# Mutations in a minibinder directed at cytidine deaminase

The target is cytidine deaminase from Pseudomonadota.

Target sequence: MMEIPIQEMFKLAKQALKNAYVPLCKFPVGACIRTVEGQLFYGCNWENAATPLSQCAETSAISQMLSNGYRKISEVVLVAEKIDVCTPCGACRQRLFEFADDNVKIYACGIDGKINKIFELNELLPAAFRFDLKAAS

Starting binder sequence: SGKEYDIGRYRAVRANILIVVAYEDEDGEIHDVVFRVNKDGTVEDTDDDYENYSDEDKAEWRRVAEEVARRNQ

Here is the predicted structure of the unmutated complex.
Amino acid sequence: MMEIPIQEMFKLAKQALKNAYVPLCKFPVGACIRTVEGQLFYGCNWENAATPLSQCAETSAISQMLSNGYRKISEVVLVAEKIDVCTPCGACRQRLFEFADDNVKIYACGIDGKINKIFELNELLPAAFRFDLKAAS
Amino acid sequence: SGKEYDIGRYRAVRANILIVVAYEDEDGEIHDVVFRVNKDGTVEDTDDDYENYSDEDKAEWRRVAEEVARRNQ
Repeated sequence: MMEIPIQEMFKLAKQALKNAYVPLCKFPVGACIRTVEGQLFYGCNWENAATPLSQCAETSAISQMLSNGYRKISEVVLVAEKIDVCTPCGACRQRLFEFADDNVKIYACGIDGKINKIFELNELLPAAFRFDLKAAS
Repeated sequence: SGKEYDIGRYRAVRANILIVVAYEDEDGEIHDVVFRVNKDGTVEDTDDDYENYSDEDKAEWRRVAEEVARRNQ
């Protein structure tokens, strides 16, 4: 069942998806993150001719979150134009983990707005690498 | 970003220059439309779903989005 707050995130992610720059893979993705403070940030994927320099939608949204002074994710919505269940790539799983607790939910939505699968972050990257920043400070 | 509004039967959220307006119908189905806020405070529809609504419904959606844009400033 989709709740209005998740549907709002889906609409933002879908709007971002429309701007994806994907001439090579032709695989547009949009992401929306909500911070623990309730702030919303969204982004799309974009490619570079040197493909290792390409950026996923989740990281685009994280960059906006950080640039606006927020660091802690409470929810993520992902939408891919061409598949019903888009999961973060391995790199983006680790990037999300940097700013999220293990139990953060990732909602994989179809382009039609249906929530097709909900993951907890810890099931996508079990035993994830994490610095103990409390000990380092 | 992410400020929430309640206007009649509608719930809205503003995230940067986008406003999402939504309501739940009597069957429990969610209807929503996205608008973009222009520099002058007017709103533009940017959602493919908007074209499927009647002119009367379109006007109502737009009126709610305009109110959200006004309340944000």

All structures and binding effects described here are computed, not measured.

Trial 1. After S1A, the predicted affinity for the target is about the same. In the starting design, binder Ser1 hydrogen-bonds to target Gln39 through its backbone, and to the main chain of target Leu40 through both backbone and hydroxyl. Ala1 holds no lasting contact, which suggests that these bonds at the chain's tip contribute little. The starting design remains the current lead.

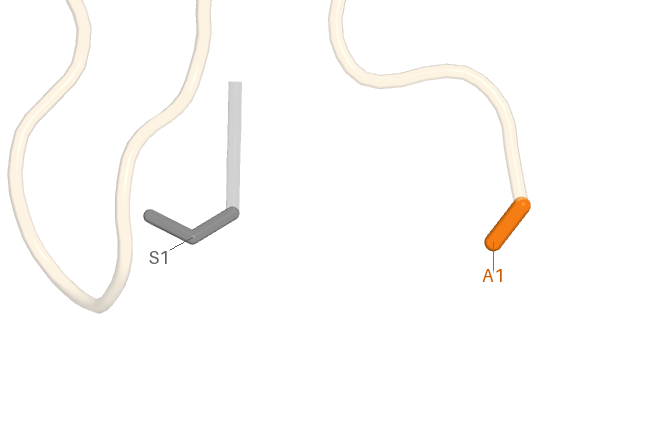
S1A, with the old binder laid onto the new pose and no target residue near enough to draw; close-ups show old side chains in gray, new ones in orange and target residues in blue. Dashes in these pictures mark polar contacts in a single prediction; some don't hold up in repeat predictions, and the text doesn't count them.

Trial 2. Predicted binding after V13H and V34N: greatly reduced. On the binder's second strand, Val13 lies against target Glu8 and Leu40; on the fourth, Val34 meets target Lys11 and Gln15. The variant cannot be placed reliably on the target, so its contacts are unknown. Polar replacements may suit these nonpolar contacts poorly, but either mutation could be responsible. Neither is kept.

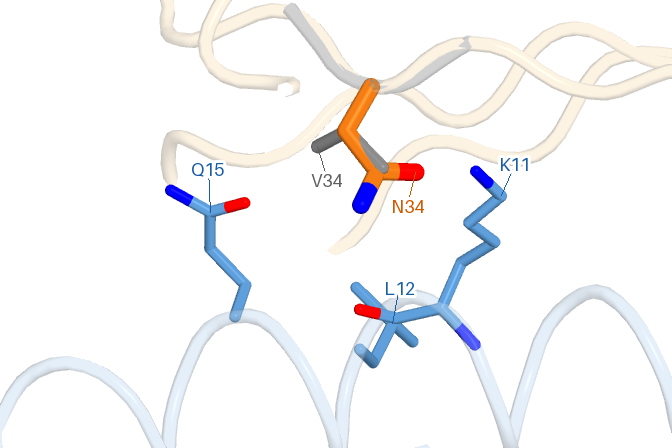
V34N, with the variant laid onto the earlier design's pose, beside target Lys11, Leu12 and Gln15.

Trial 3. The mutation is G2S, and the predicted verdict is a gain. Gly2, in the binder's N-terminal loop, only grazes target Gly38 and Leu40. Ser2 hydrogen-bonds to target Gln39 through backbone and side chain, bonds to the main chain of Leu40 and rests against that residue. Binder Ser1 gives up its own bonds to Leu40, so a small hydroxyl side chain seems to grip this target strand better from the second position. The variant becomes the current lead.

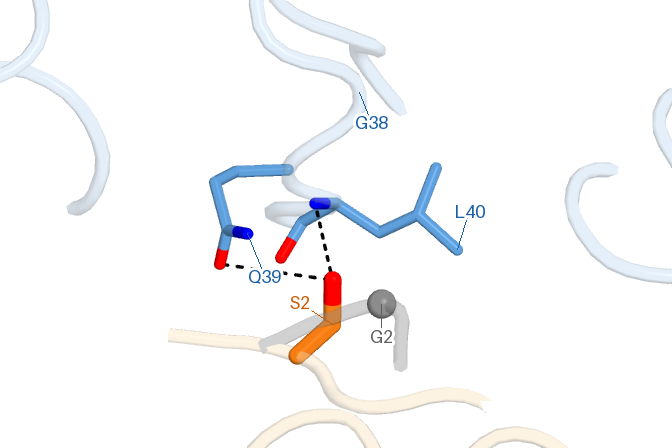
G2S beside target Gly38, Gln39 and Leu40.

Trial 4. After S2N and R11K, the predicted affinity is much lower. Binder Asn2 stays engaged, hydrogen-bonding to target Gln39 and to the main chain of Gly38 and Leu40. On the binder's second strand, Arg11 leans on target Ile4 and forms a salt bridge with Glu8, whereas Lys11 loses the bridge and scarcely reaches Ile4. Binder Ala15 also loses its packing against target Tyr42. Arginine's longer reach may be what matters, although the mutations are not separated. Both are discarded.

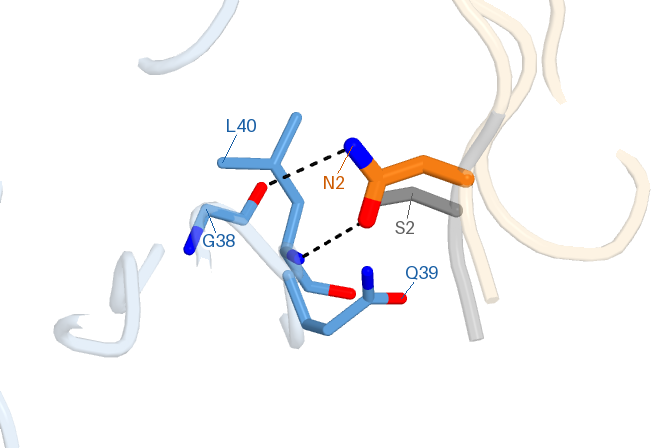
S2N beside target Gly38, Gln39 and Leu40.

Trial 5. Predicted binding after I30V: essentially unchanged. Ile30, on the binder's fourth strand, sits against target Ile4 and Gln7, and valine keeps these contacts. The extra carbon of isoleucine appears dispensable. The current lead retains Ile30.

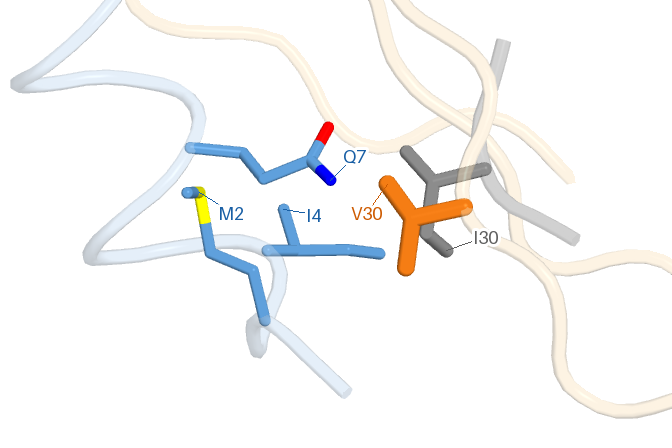
I30V beside target Met2, Ile4 and Gln7.

Trial 6. The mutations are D32N and N52K, and the predicted verdict is a gain. Asp32, on the binder's fourth strand, touches target Gln7 and Lys11, hydrogen-bonding to the former and forming a salt bridge with the latter. Asn32 keeps the hydrogen bond and still lies against Lys11, without the bridge, while binder Ile30 gains contact with target Glu3. Position 52, in the binder's first helix, has no stable target contact as either residue. The contacts do not readily explain the gain, but this salt bridge seems unnecessary. Both mutations enter the current lead.

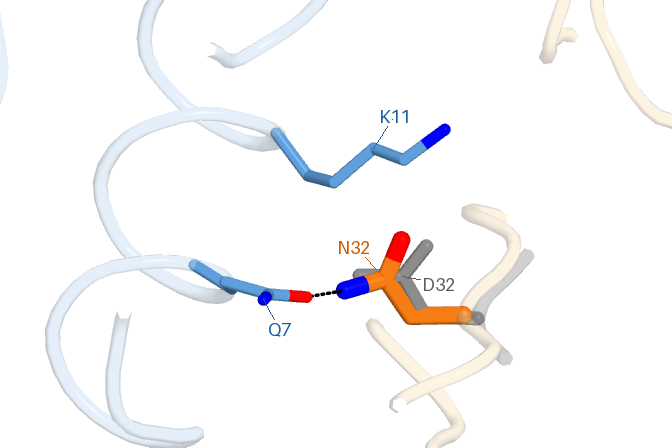
D32N beside target Gln7 and Lys11.

Trial 7. After L18T and I30M, the predicted affinity is much lower. Leu18, on the binder's third strand, covers a patch formed by target Leu12, Gln15 and Tyr42, while binder Ile30 meets target Glu3, Ile4 and Gln7. No trustworthy bound arrangement emerges for the variant. Threonine is probably too short and polar for that largely nonpolar patch, though the flexible methionine may also contribute. The current lead stands.

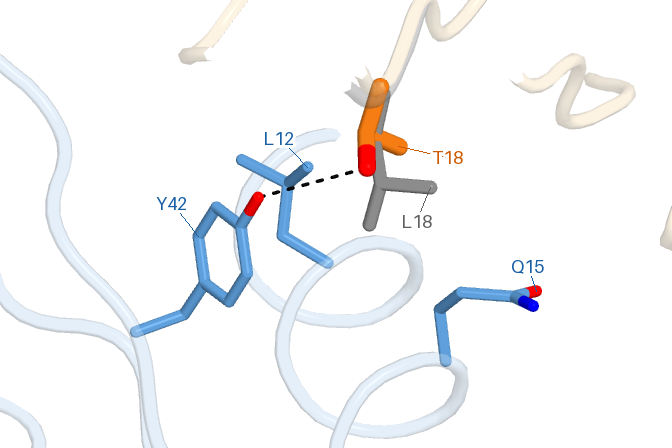
L18T beside target Leu12, Gln15 and Tyr42.

Trial 8. Predicted binding after A15I and L18Y: greatly reduced. Ala15, on the binder's second strand, touches target Leu12 and Tyr42 and hydrogen-bonds to Tyr42 through its backbone. Ile15 adds contact with target Leu40 but loses that bond, and binder Tyr18 meets the same residues as leucine. Binder Asn16 now bonds to Tyr42, but binder Val13 leaves Leu40, Ile30 leaves target Glu3, and Asn32 loses its bond to target Gln7. The added bulk plausibly shifts the binder's sheet out of its close fit. Neither mutation is retained.

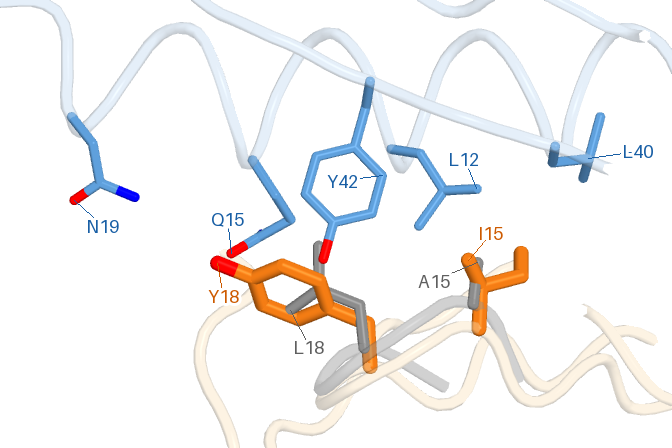
L18Y and A15I beside target Leu12, Gln15, Asn19, Leu40 and Tyr42.

Trial 9. The mutations are S2A and D48S, and the predicted verdict is a loss. Binder Ala2 touches target Gln39 and Leu40 without serine's hydrogen bonds, although the backbone of binder Ser1 picks up a bond to Gln39. In the binder's first helix, Ser48 has no lasting target contact, where Asp48 forms a salt bridge with target Lys18. Binder Ile30 also loses contact with target Glu3, and binder Asp47 its packing against target Lys11. Either the missing hydroxyl or the missing charge could explain the loss. The current lead is unchanged.

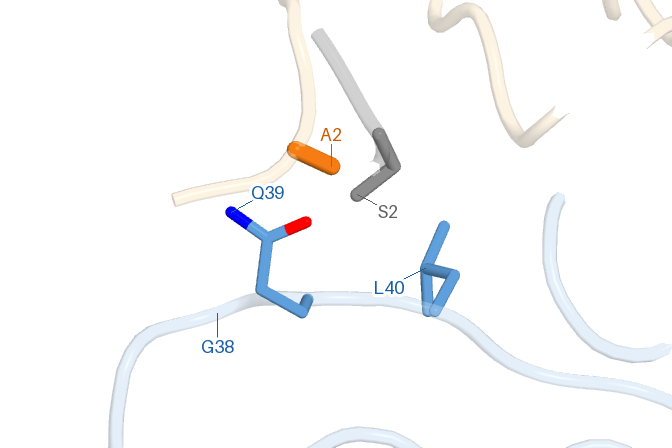
S2A beside target Gly38, Gln39 and Leu40.

Trial 10. After L18V and D49N, the predicted affinity is much lower. Binder Val18 still meets target Leu12 and Gln15 but falls short of Tyr42. Asp49, in the binder's first helix, forms a salt bridge with target Lys11, and neutral Asn49 makes no persistent contact. Binder Asn32 gains a hydrogen bond to Lys11, while binder Asp47 stops packing against it. Poorer coverage of the Tyr42 patch and the lost charge pair are both plausible causes. The variant is dropped.

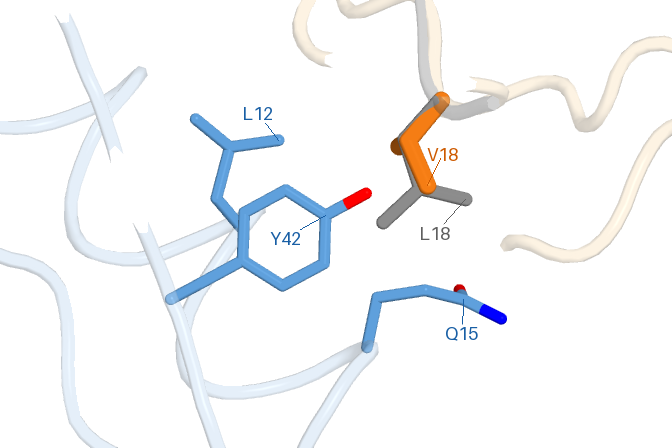
L18V beside target Leu12, Gln15 and Tyr42.

Trial 11. Predicted binding after V13T and L18T: greatly reduced. Binder Thr13 hydrogen-bonds to target Glu8 but loses valine's contact with Leu40. Binder Thr18 touches target Leu12 and hydrogen-bonds to Tyr42, but no longer packs against Gln15 or Tyr42. Binder Ile30 also leaves target Glu3 and Gln7, and binder Thr46 loses its backbone bond to Gln15. The new hydrogen bonds apparently cannot replace the nonpolar fit, perhaps because hydroxyls must shed water to enter this interface. Neither mutation is kept.

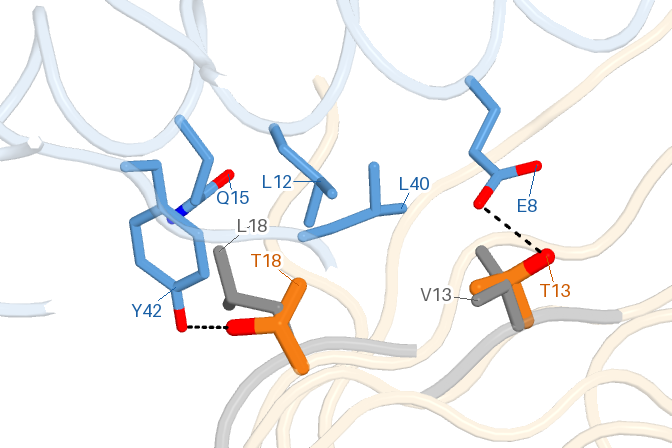
L18T and V13T beside target Glu8, Leu12, Gln15, Leu40 and Tyr42.

Trial 12. The mutations are R11D and D47E, and the predicted verdict is a large loss. Binder Asp11 still touches target Ile4, but puts a negative charge where arginine pairs with target Glu8. In the loop before the binder's first helix, Glu47 keeps aspartate's salt bridge to target Lys11 without its packing. Binder Asp49 loses its bridge to Lys11, and binder Val34 and Thr46 lose packing and a backbone bond, respectively, with target Gln15. New links from binder Glu4 to target Arg34 and binder Asn32 to Lys11 do not appear to compensate. As in trial 4, losing the Glu8 bridge is a likely but unisolated cause. The current lead stands.

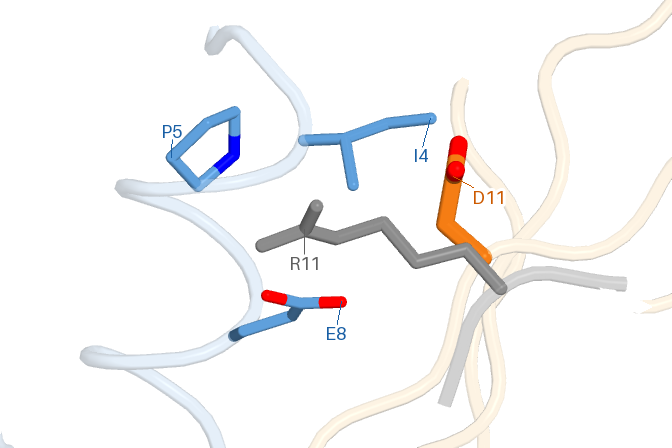
R11D beside target Ile4, Pro5 and Glu8.

Trial 13. After N32A and T46V, the predicted affinity is higher. Binder Ala32 gives up asparagine's hydrogen bond to target Gln7, stays against target Lys11 and gains a backbone bond to it. In the binder loop, Val46 loses threonine's side-chain bond to target Gln15 but preserves the backbone bonds to Gln15 and Lys18. Binder Ile30 loses contact with target Glu3. At these positions the backbone may supply the useful hydrogen bonds, leaving polar side chains unnecessary, though neither mutation can be credited alone. Both enter the current lead.

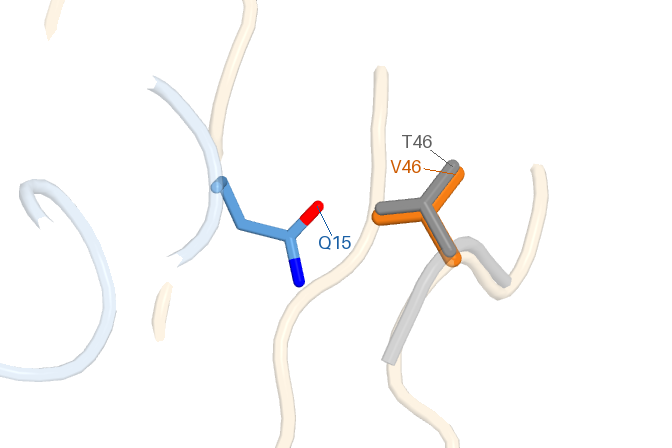
T46V beside target Gln15.

Trial 14. Predicted binding after S2L and D49E: greatly reduced. Binder Leu2 touches only target Gly38, abandoning serine's hydrogen bonds to Gln39 and Leu40, and binder Val13 also leaves Leu40. Binder Glu49 keeps its negative charge yet merely brushes target Lys11, with no salt bridge. Side-chain length may therefore matter along with charge at position 49, although the disrupted N-terminal contacts could equally explain the result. Both mutations are discarded.

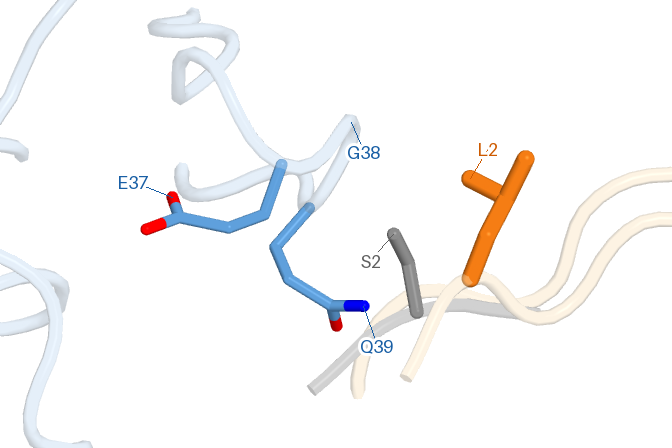
S2L, with the old binder laid onto the new pose, beside target Glu37, Gly38 and Gln39.

Trial 15. The mutation is V34A, and the predicted verdict is neutral. Binder Ala34 keeps contact with target Gln15 but not Lys11, while binder Ala32 gains contact with target Gln7. Valine's full bulk seems unnecessary, so the loss in trial 2 more likely reflects asparagine's properties or the accompanying V13H. The current lead retains Val34.

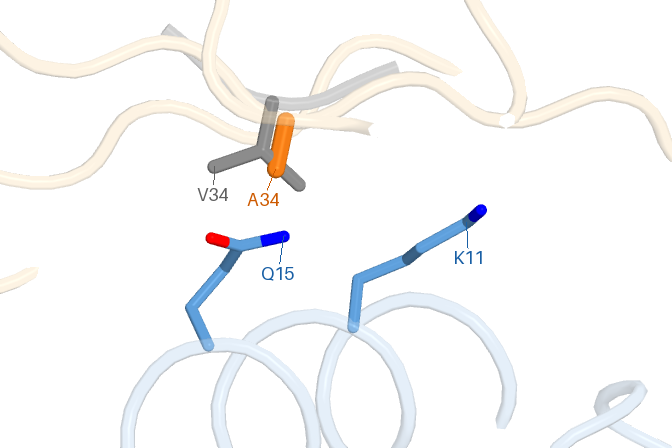
V34A beside target Lys11 and Gln15.

Trial 16. After I30V, now tested alongside binder Ala32 and Val46, the predicted affinity is about the same. Binder Val30 again preserves the contacts with target Ile4 and Gln7, and Ala32 gains contact with Gln7. Either branched nonpolar residue appears adequate, and Ile30 stays.

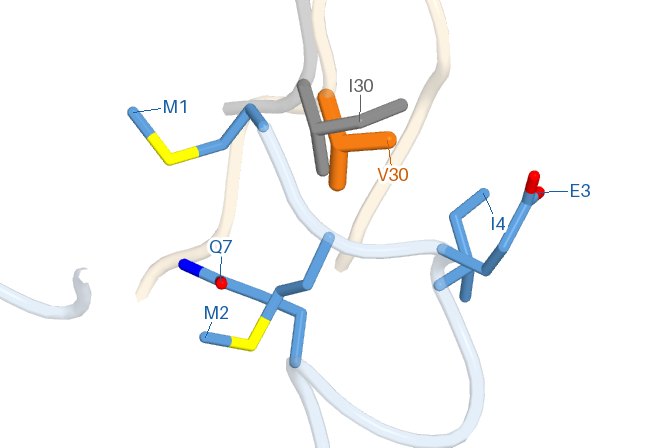
I30V beside target Met1, Met2, Glu3, Ile4 and Gln7.

Trial 17. Predicted binding after V34A and W61F: essentially unchanged. Binder Ala34 again touches target Gln15 and leaves Lys11. Position 61, in the binder's second helix, makes no sustained target contact as tryptophan or phenylalanine. The result matches that of V34A alone, and neither mutation is adopted.

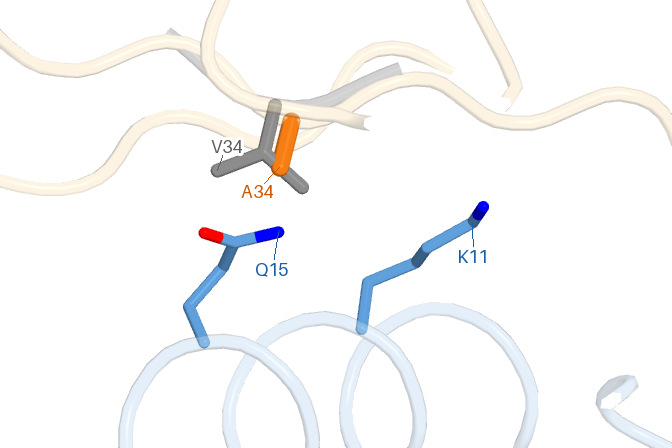
V34A beside target Lys11 and Gln15.

Trial 18. The mutation is W61F alone, and the predicted verdict is neutral. Neither aromatic side chain engages the target from this binder position, which probably explains why the exchange makes little difference. The current lead retains Trp61.

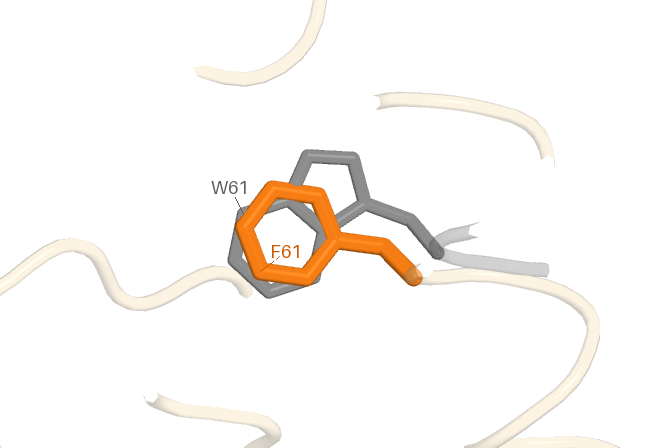
W61F, with no target residue near enough to draw.

The best design overall is that of trial 13, which differs from the start by G2S, D32A, T46V and N52K. It is predicted to bind far better than the starting design, and its interface is modelled with confidence.

Final binder sequence: SSKEYDIGRYRAVRANILIVVAYEDEDGEIHAVVFRVNKDGTVEDVDDDYEKYSDEDKAEWRRVAEEVARRNQ

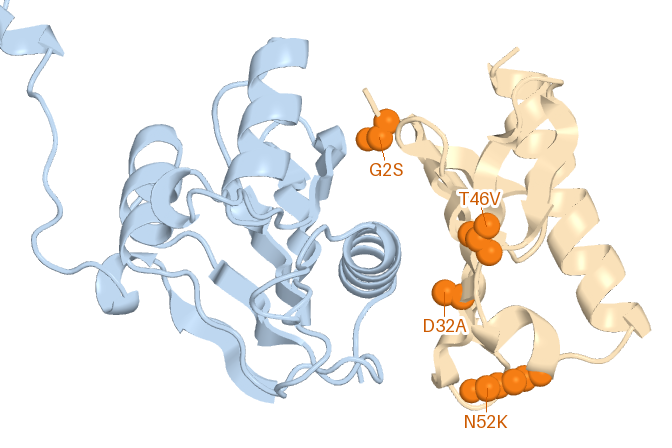
The whole final complex, with the target in pale blue, the binder in pale orange and side chains that differ from the start as orange spheres.

Against this target, the predictions favor a closely fitted nonpolar sheet over the helix running through target Ile4, Glu8, Lys11, Leu12 and Gln15, and over neighboring Leu40 and Tyr42. Binder Val13, Ala15, Leu18 and Val20 form its center, although Val20 was never varied. Leucine is preferred at position 18: every variant with a shorter, polar or aromatic replacement is predicted to bind much worse, though each carries a second mutation. Binder position 30 accepts isoleucine or valine, and position 34 valine or alanine.

Around this center, the predictions favor binder Ser2 for hydrogen bonds to target Gln39 and Leu40, Arg11 for pairing with target Glu8 despite the like charge of nearby target Arg34, and Asp47 and Asp49 for pairing with target Lys11. Binder Ala32 and Val46 suffice where the backbone bonds to target Lys11, Gln15 and Lys18. The changes to avoid, judged mostly from paired mutations, are polar residues at binder positions 13 and 18, added bulk at 15 and 18, and replacement of Ser2, Arg11 or Asp49, even by chemically similar residues.